Designing a minibinder for a DUF2769 domain-containing protein

The chemical problem at this site is to cover a nonpolar surface while accommodating the polar groups around it. Methionine, leucine, isoleucine and valine side chains from the target's helices and loops lie alongside glutamine, serine, aspartates and exposed backbone. A binder has to match both kinds of surface from one folded frame.

The target sequence is MGKVEFNAENVAKCQCVKCPVQAKSECFKNTLRGMQEMMSEDVDIATVIEPKDVPGIYCANGKAVCTDLDTHEICKCGECPIWTEYGLNKGEPGSYFCRDGAAR

The starting binder, a helical protein of 86 residues, is GGVLAEIIRELRRLRPSASYREVARAFVRVYRIIDRNLGEIDERELEEVLRLMEERIAEIARRDPERAGVLQVFKFIVEERARERQ

Predicted starting complex, target first:
């Protein structure tokens, strides 16, 4: 199983923002709002955003910084094209990358 | 036209060789226009903006896949903001 790359194709495929595990997290909502605020202000966001700062695509970036995830919800990774294309069901972790870290 | 008409023309004028910074600034301007004009966004113009953003992302991706990934995140944020209107 290979490392999931951070690139435009995989970002576009990512289902993390719609995933019920994190969708109700106040920490996640505040993170997304913070990025929106940076884009609305006179800050050059192009110079400060790195792949690791993106809220989502945790199978590539690693564990979410937010700790208020609802892991009782069903993880949507099995519906994500990335999961199928990279065979992530067979790796470690096999799902819940936001909780458990990047795919190995 | 509508509030997005000028940024559509700007996105169309970006060269395929445009730098990441040039493209990112245009994307941030898209966000700001949408954020400040939520009730005035024409759906057909929004669709065209998003299509143009995809084209600029693909051009950057040939040179710098990670930067194209960041631009895709900016596009997602634009989409989410547009979706938040009533």
């Amino acid at each position: 199983m290979g490392k999931v790359e951070f690139n435009a194709e995989n970002v576009a495929k990512c289902q993390c923002v719609k995933c019920p595990v994190q969708a109700k997290s106040e920490c996640f909502k505040n993170t997304l709002r913070g990025m929106q605020e940076m884009m609305s202000e006179d800050v050059d966001i192009a110079t400060v955003i790195e792949p690791k700062d993106v809220p989502g695509i945790y199978c590539a970036n690693g564990k979410a910084v937010c700790t208020d995830l609802d892991t009782h919800e069903i993880c949507k990774c099995g519906e994500c094209p990335i999961w199928t294309e990279y065979g992530l069901n067979k790796g470690e972790p096999g799902s819940y990358f936001c909780r458990d870290g990047a795919a190995r | 036209g509508g509030v997005l008409a000028e940024i559509i023309r700007e996105l169309r004028r970006l060269r395929p060789s445009a730098s990441y910074r040039e493209v990112a600034r245009a994307f941030v301007r898209v966000y700001r226009i949408i954020d400040r004009n939520l009730g005035e966004i024409d759906e057909r113009e929004l669709e065209e903006v998003l299509r143009l953003m995809e084209e600029r992302i693909a051009e950057i991706a040939r040179r710098d896949p990670e930067r194209a990934g960041v631009l895709q995140v900016f596009k997602f944020i634009v989409e989410e903001r547009a979706r938040e209107r009533q």

Binder helix 4 lays V70, V73, F74, F76 and I77 against the nonpolar surface, while helix 2 reaches the target's stretch from Q36 to A46. Each candidate makes one or more swaps in the best design so far and is compared with it. All structures and outcomes here are computed, and none comes from a binding measurement.

1. If A18S is made, the binder is predicted to bind the target about equally well. Binder position 18 lies in a loop and has no lasting contact with the target as either alanine or serine, so the added hydroxyl finds no partner there. Binder Y31 slips off target S40 and binder F74 off target I49, without apparent cost. The starting design stays.

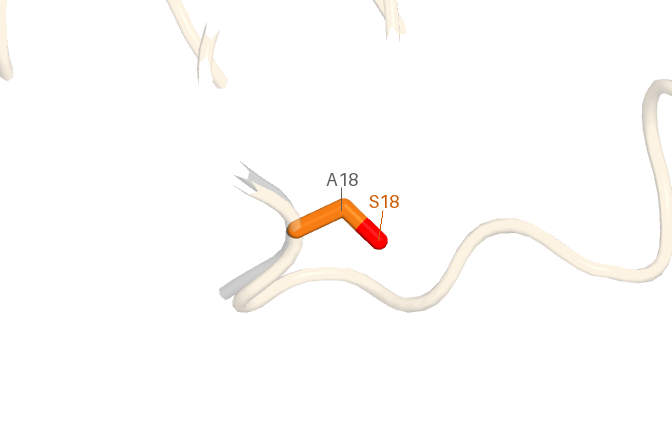
A18S, with the old binder laid onto the new pose, the old side chain gray and the new one orange; target residues, blue in these close-ups, are too distant to appear. Dashes in these pictures mark polar contacts in a single prediction; only those that persist from model to model count as bonds in the text.

2. G69L+F74M: predicted binding improves over the best design so far. Both positions are on binder helix 4. Glycine 69 only grazes target V11, whereas leucine packs against target V54 and G56. Methionine 74 keeps the phenylalanine's contacts with target M39 and I45 but gives up I49. Leucine adds nonpolar surface and favors a helix more than glycine does, and flexible methionine may settle more easily than a rigid ring. Either swap could be responsible, and both are carried forward.

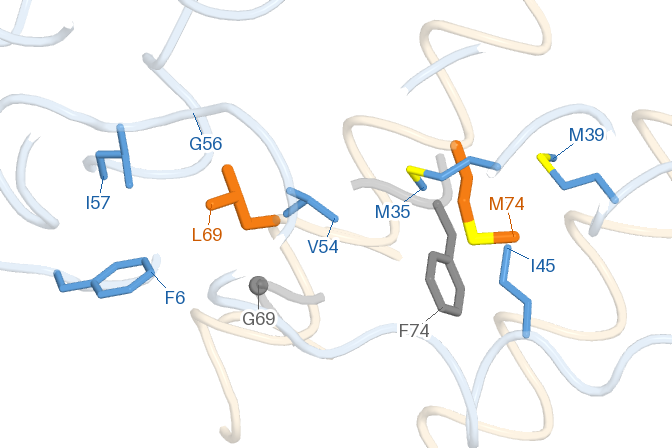
G69L+F74M, with target F6, M35, M39, I45, V54, G56 and I57.

3. The binder is changed by A61V, and what follows for predicted binding is no net effect. On binder helix 3, alanine touches target A8, and the larger valine also reaches V11. Nearby contacts are reshuffled: binder P65 and L69 pick up target V11 but leave F6 and G56, respectively, while binder Q72 loses V11 and binder V73 gains V17. The gains and losses plausibly cancel, and alanine stays.

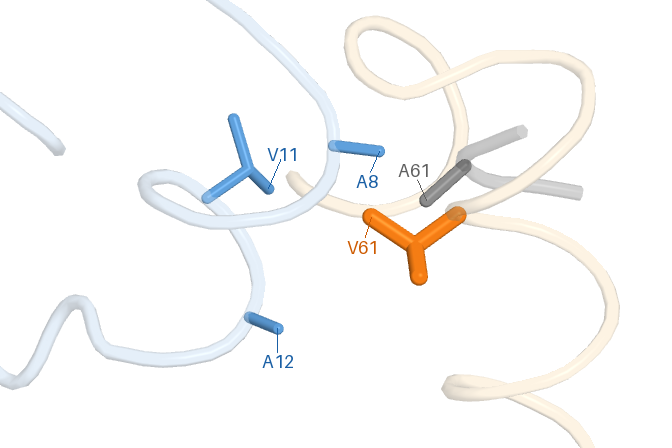
A61V, with target A8, V11 and A12.

4. If A24L+R32S is made, the binder is expected to bind worse. On binder helix 2, leucine 24 packs against target I45 and A46, which alanine hardly reaches, although binder M74 loses I45. Arginine 32 hydrogen bonds to the backbone of target M39 and E41, and the much shorter serine makes no lasting contact. Losing those bonds is a likely cost, but crowding by leucine could also contribute. Neither swap is kept.

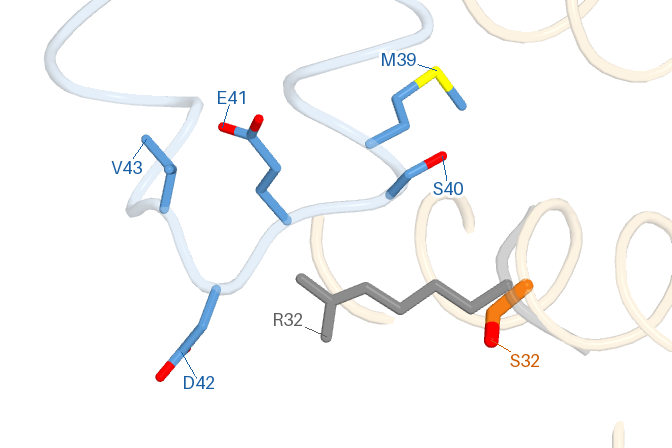
R32S, with the target stretch from M39 to V43.

5. V28S: modelled binding improves over the best design so far. Valine and serine at this helix 2 position both rest against target M39, so the visible differences lie with the neighbors. Binder R21 now packs against target D44, and binder R32 gains target S40 and D42 while releasing the backbone of E41. A smaller, unbranched side chain may let the helix settle better against this polar edge. The swap is carried forward, joining G69L+F74M.

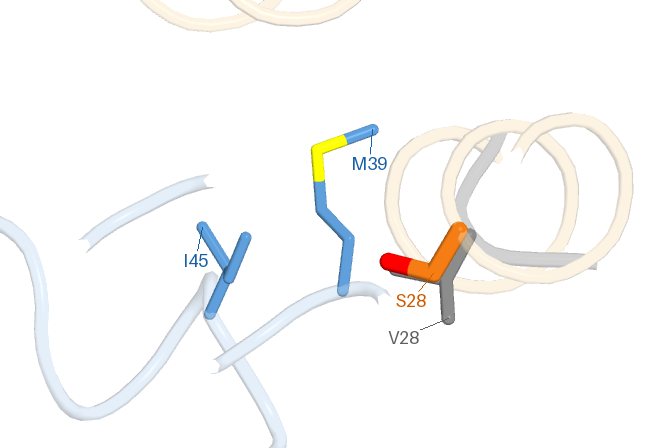
V28S, with target M39 and I45.

6. The binder is changed by S28V+A61N, and the predicted consequence is impaired binding. The restored valine still touches target M39. Asparagine 61 packs against target A8 and V11 and hydrogen bonds to the backbone of A8. Binder P65 and L69 gain target A8 and F6, but binder R21, L69 and Q72 lose their packing on target D44, G56 and V11, respectively. Undoing the previous gain may be enough to explain the result, though asparagine's own effect is unresolved. Both swaps are dropped.

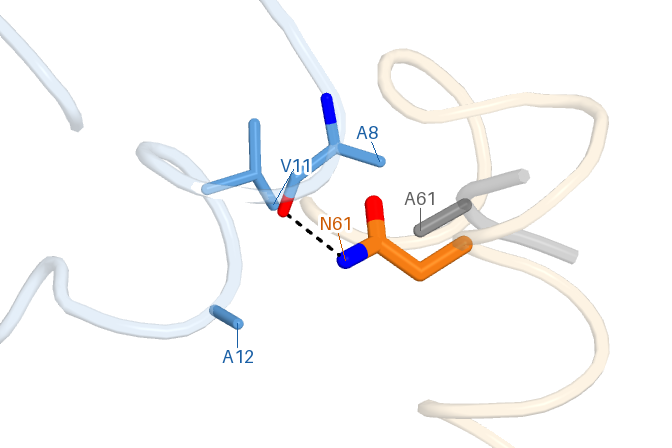
A61N, with target A8, V11 and A12.

7. If R36H+E66K is made, the binder is predicted to bind about as well as before. Arginine 36 on binder helix 2 only brushes target S40, and histidine has no stable contact. On helix 4, lysine 66 packs against target F6 and P51 just as glutamate does. The tolerated charge reversal suggests that these rings use the side chain's hydrocarbon stem more than its tip. The best design so far is unchanged.

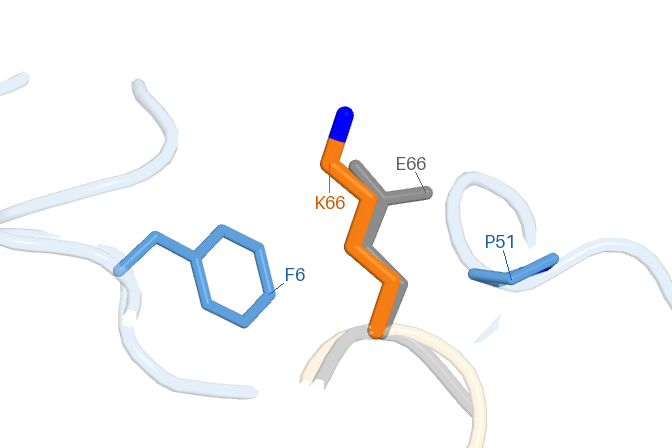
E66K, with target F6 and P51.

8. I8L: computed binding holds steady. This position is on binder helix 1, and neither isomer makes lasting contact with the target. Moving a branch point conserves size and hydrophobicity, so little change at the interface is reasonable. Isoleucine stays.

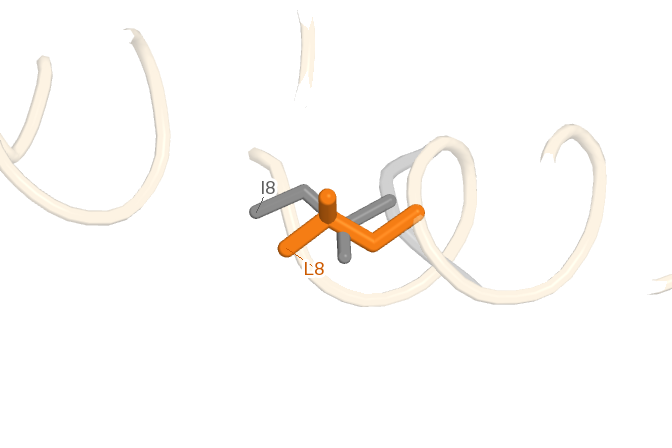
I8L, with no target residue near enough to be drawn.

9. The binder is changed by S28V+A61S, and what follows is weaker predicted binding. Serine 61 touches target A8 as alanine does, and valine 28 remains against target M39. Binder R32 regains the backbone of target E41 but loses its packing on S40 and D42, and binder R21 no longer packs against target D44. This reverses the contact changes of candidate 5, which points toward valine as the cause, although serine 61 is not tested alone. Neither swap is kept.

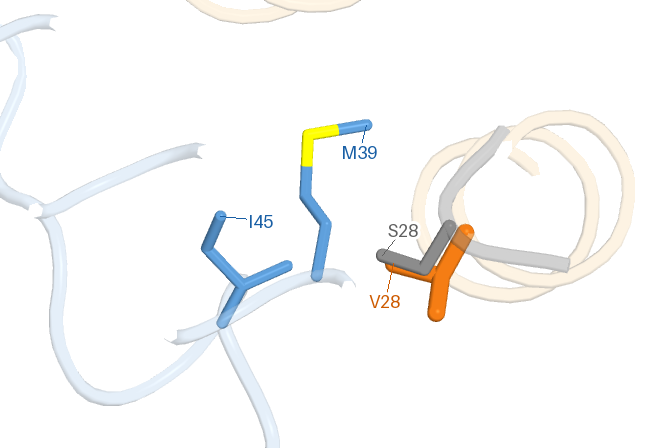
S28V, with target M39 and I45.

10. If R25H is made, the binder is expected to bind about equally well. Arginine 25 on binder helix 2 forms a salt bridge with target D44, whereas the shorter, mostly neutral histidine just skims target D42. The bridge apparently contributes little, perhaps because water competes for the charges and binder R21 also serves D44. Arginine stays.

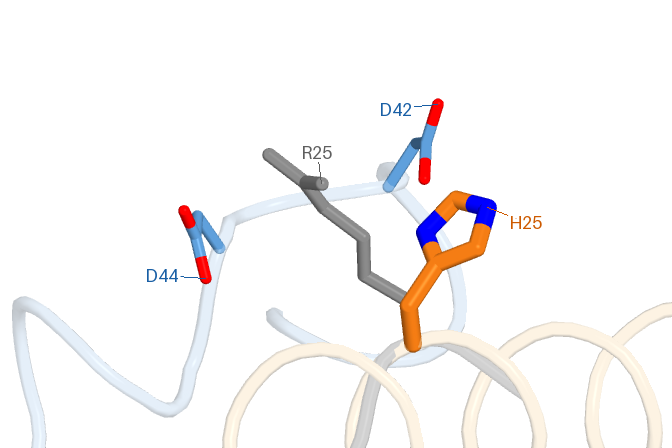
R25H, with target D42 and D44.

11. M74F+F76H: predicted binding deteriorates relative to the best design so far. Phenylalanine 74 adds target M35 and I49 to the methionine's contacts with M39 and I45, and binder A24 gains target I45. Further along helix 4, phenylalanine 76 covers target V17, K18 and L32, but histidine keeps only V17. A smaller, more polar ring probably suits that patch poorly. Since position 74 changes too, the blame cannot be assigned, but its extra contacts do not rescue the pair. Both swaps are dropped.

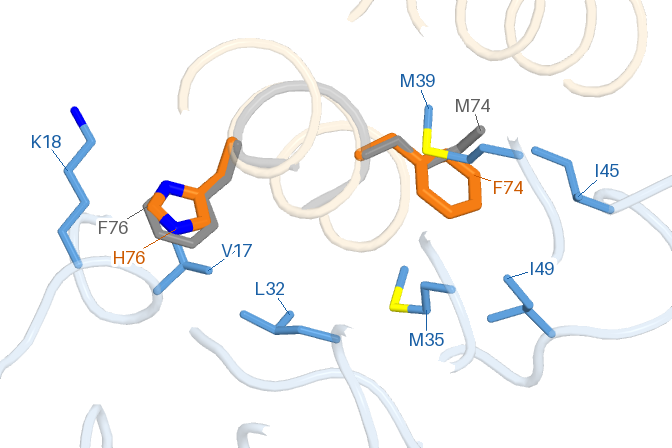
M74F+F76H, with target V17, K18, L32, M35, M39, I45 and I49.

12. The binder is changed by D35G+R36A, with no net effect on modelled binding. Both original residues on binder helix 2 make only glancing contact with target S40, and their small replacements make none that persists. Binder Y31 also loses its hydrogen bond to target Q36. These polar contacts seem to matter little in this combination, and the swaps are not kept.

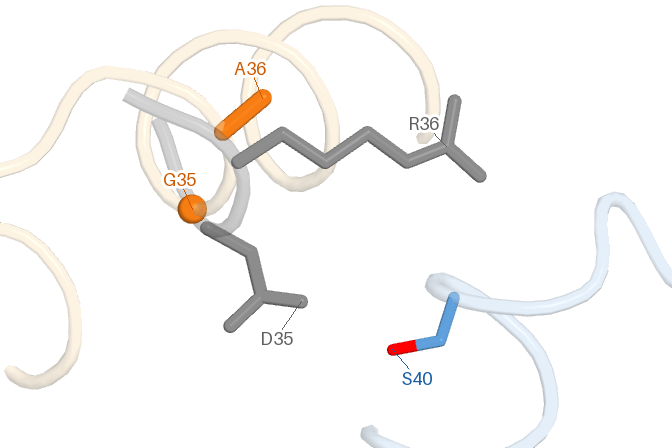
D35G+R36A, with target S40.

13. If G1S is made, the binder is predicted to bind much as before. Its first residue lies in a terminal loop, with no stable target contact before or after. A hydroxyl here probably just meets water, and glycine stays.

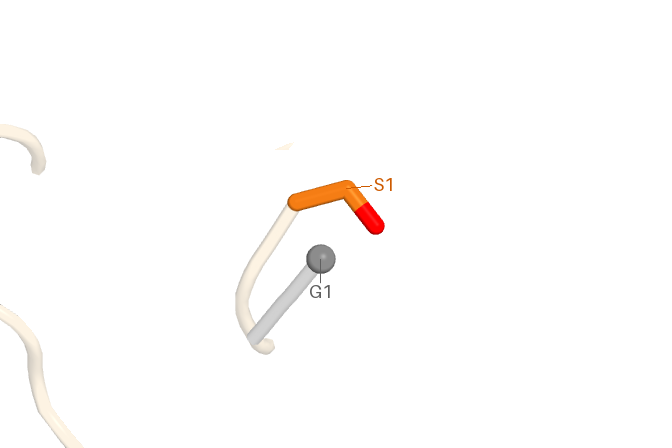
G1S, with no target residue close enough to show.

14. E54Q: expected binding holds steady. The swap removes a negative charge from binder helix 3 while preserving the side chain's shape. Neither residue engages the target, and the charge appears to have little influence from a distance. Glutamate stays.

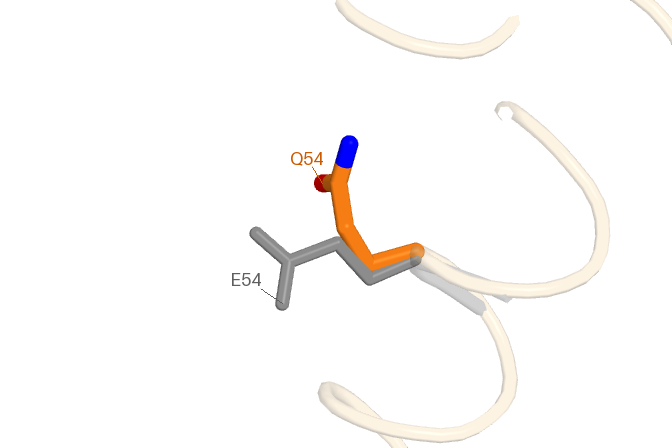
E54Q, with no target residue within drawing range.

15. The binder is changed by R25Y+V70K, and the predicted result is poorer binding. Tyrosine 25 loses the salt bridge to target D44. On helix 4, valine 70 nestles against target I49, P51 and V54, but lysine retains only V54. Binder V73 also loses target V54 and P55, and binder R21 its packing on target D44. Candidate 10 tolerates losing the bridge, so a long, charged residue in this nonpolar patch is the stronger suspect, though tyrosine is not cleared. Neither swap is kept.

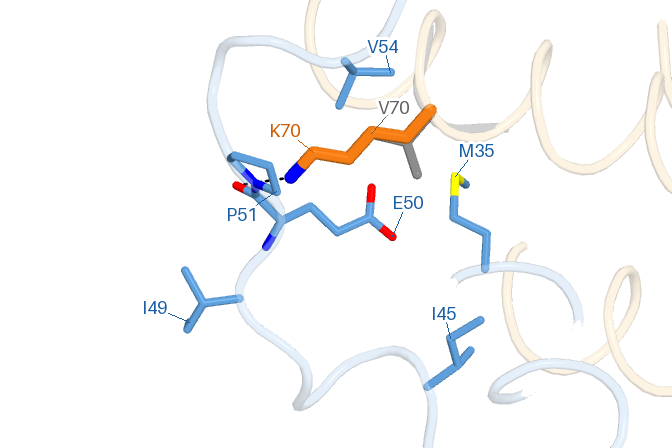
V70K, with target M35, I45, I49, E50, P51 and V54.

16. If R25A is made, the binder is predicted to bind about equally well. Alanine gives up the salt bridge to target D44 and offers no contact in its place. Together with the histidine result, this suggests that the bridge from binder position 25 is dispensable. The best design so far stays as it is.

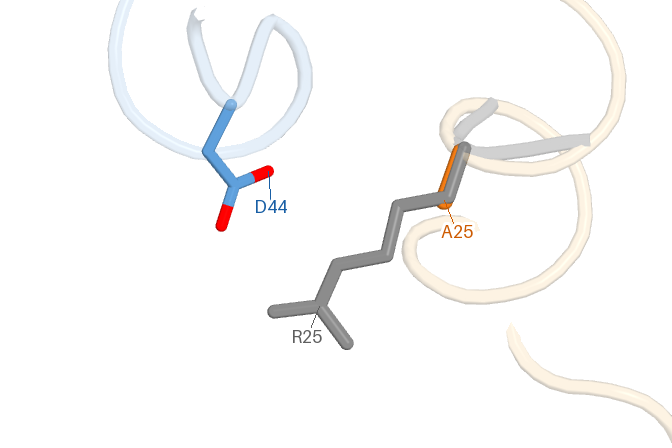
R25A, with target D44.

The best design overall is candidate 5, which carries V28S+G69L+F74M. It is predicted to bind far better than the start, and its interface is modelled with confidence.

Its sequence is GGVLAEIIRELRRLRPSASYREVARAFSRVYRIIDRNLGEIDERELEEVLRLMEERIAEIARRDPERALVLQVMKFIVEERARERQ

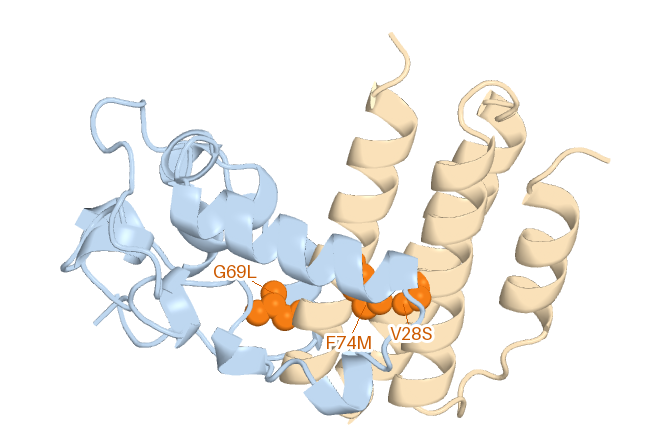
The final complex, with the target pale blue, the binder pale orange and the side chains that differ from the start as orange spheres.

The predictions favor a nonpolar face on binder helix 4. Leucine 69 covers target V54 and G56, and methionine 74 meets target M39 and I45, with their benefit shown only as a pair. Compact valine suits position 70, against target I49, P51 and V54, and a large nonpolar ring suits position 76, against target V17, K18 and L32. Binder V73 and I77 complete this face around target M35, though neither is varied.

On binder helix 2, the predictions favor small serine over valine at position 28, beside target M39. They also support keeping the long polar reach of binder R32, which bonds to the backbone of target M39 and forms a salt bridge with D42. Binder Y20, R21 and Y31 contact the target too, but are untested. Positions 25, 35, 36 and 66 tolerate some change, and the swaps away from the interface bring no gain.

The changes to avoid are valine at binder position 28 and, more tentatively because each comes with a second swap, a short side chain at 32, a charge at 70 and a polar ring at 76. Overall, the predictions favor close nonpolar fit at the center of this site, with room for long polar side chains to reach its edge.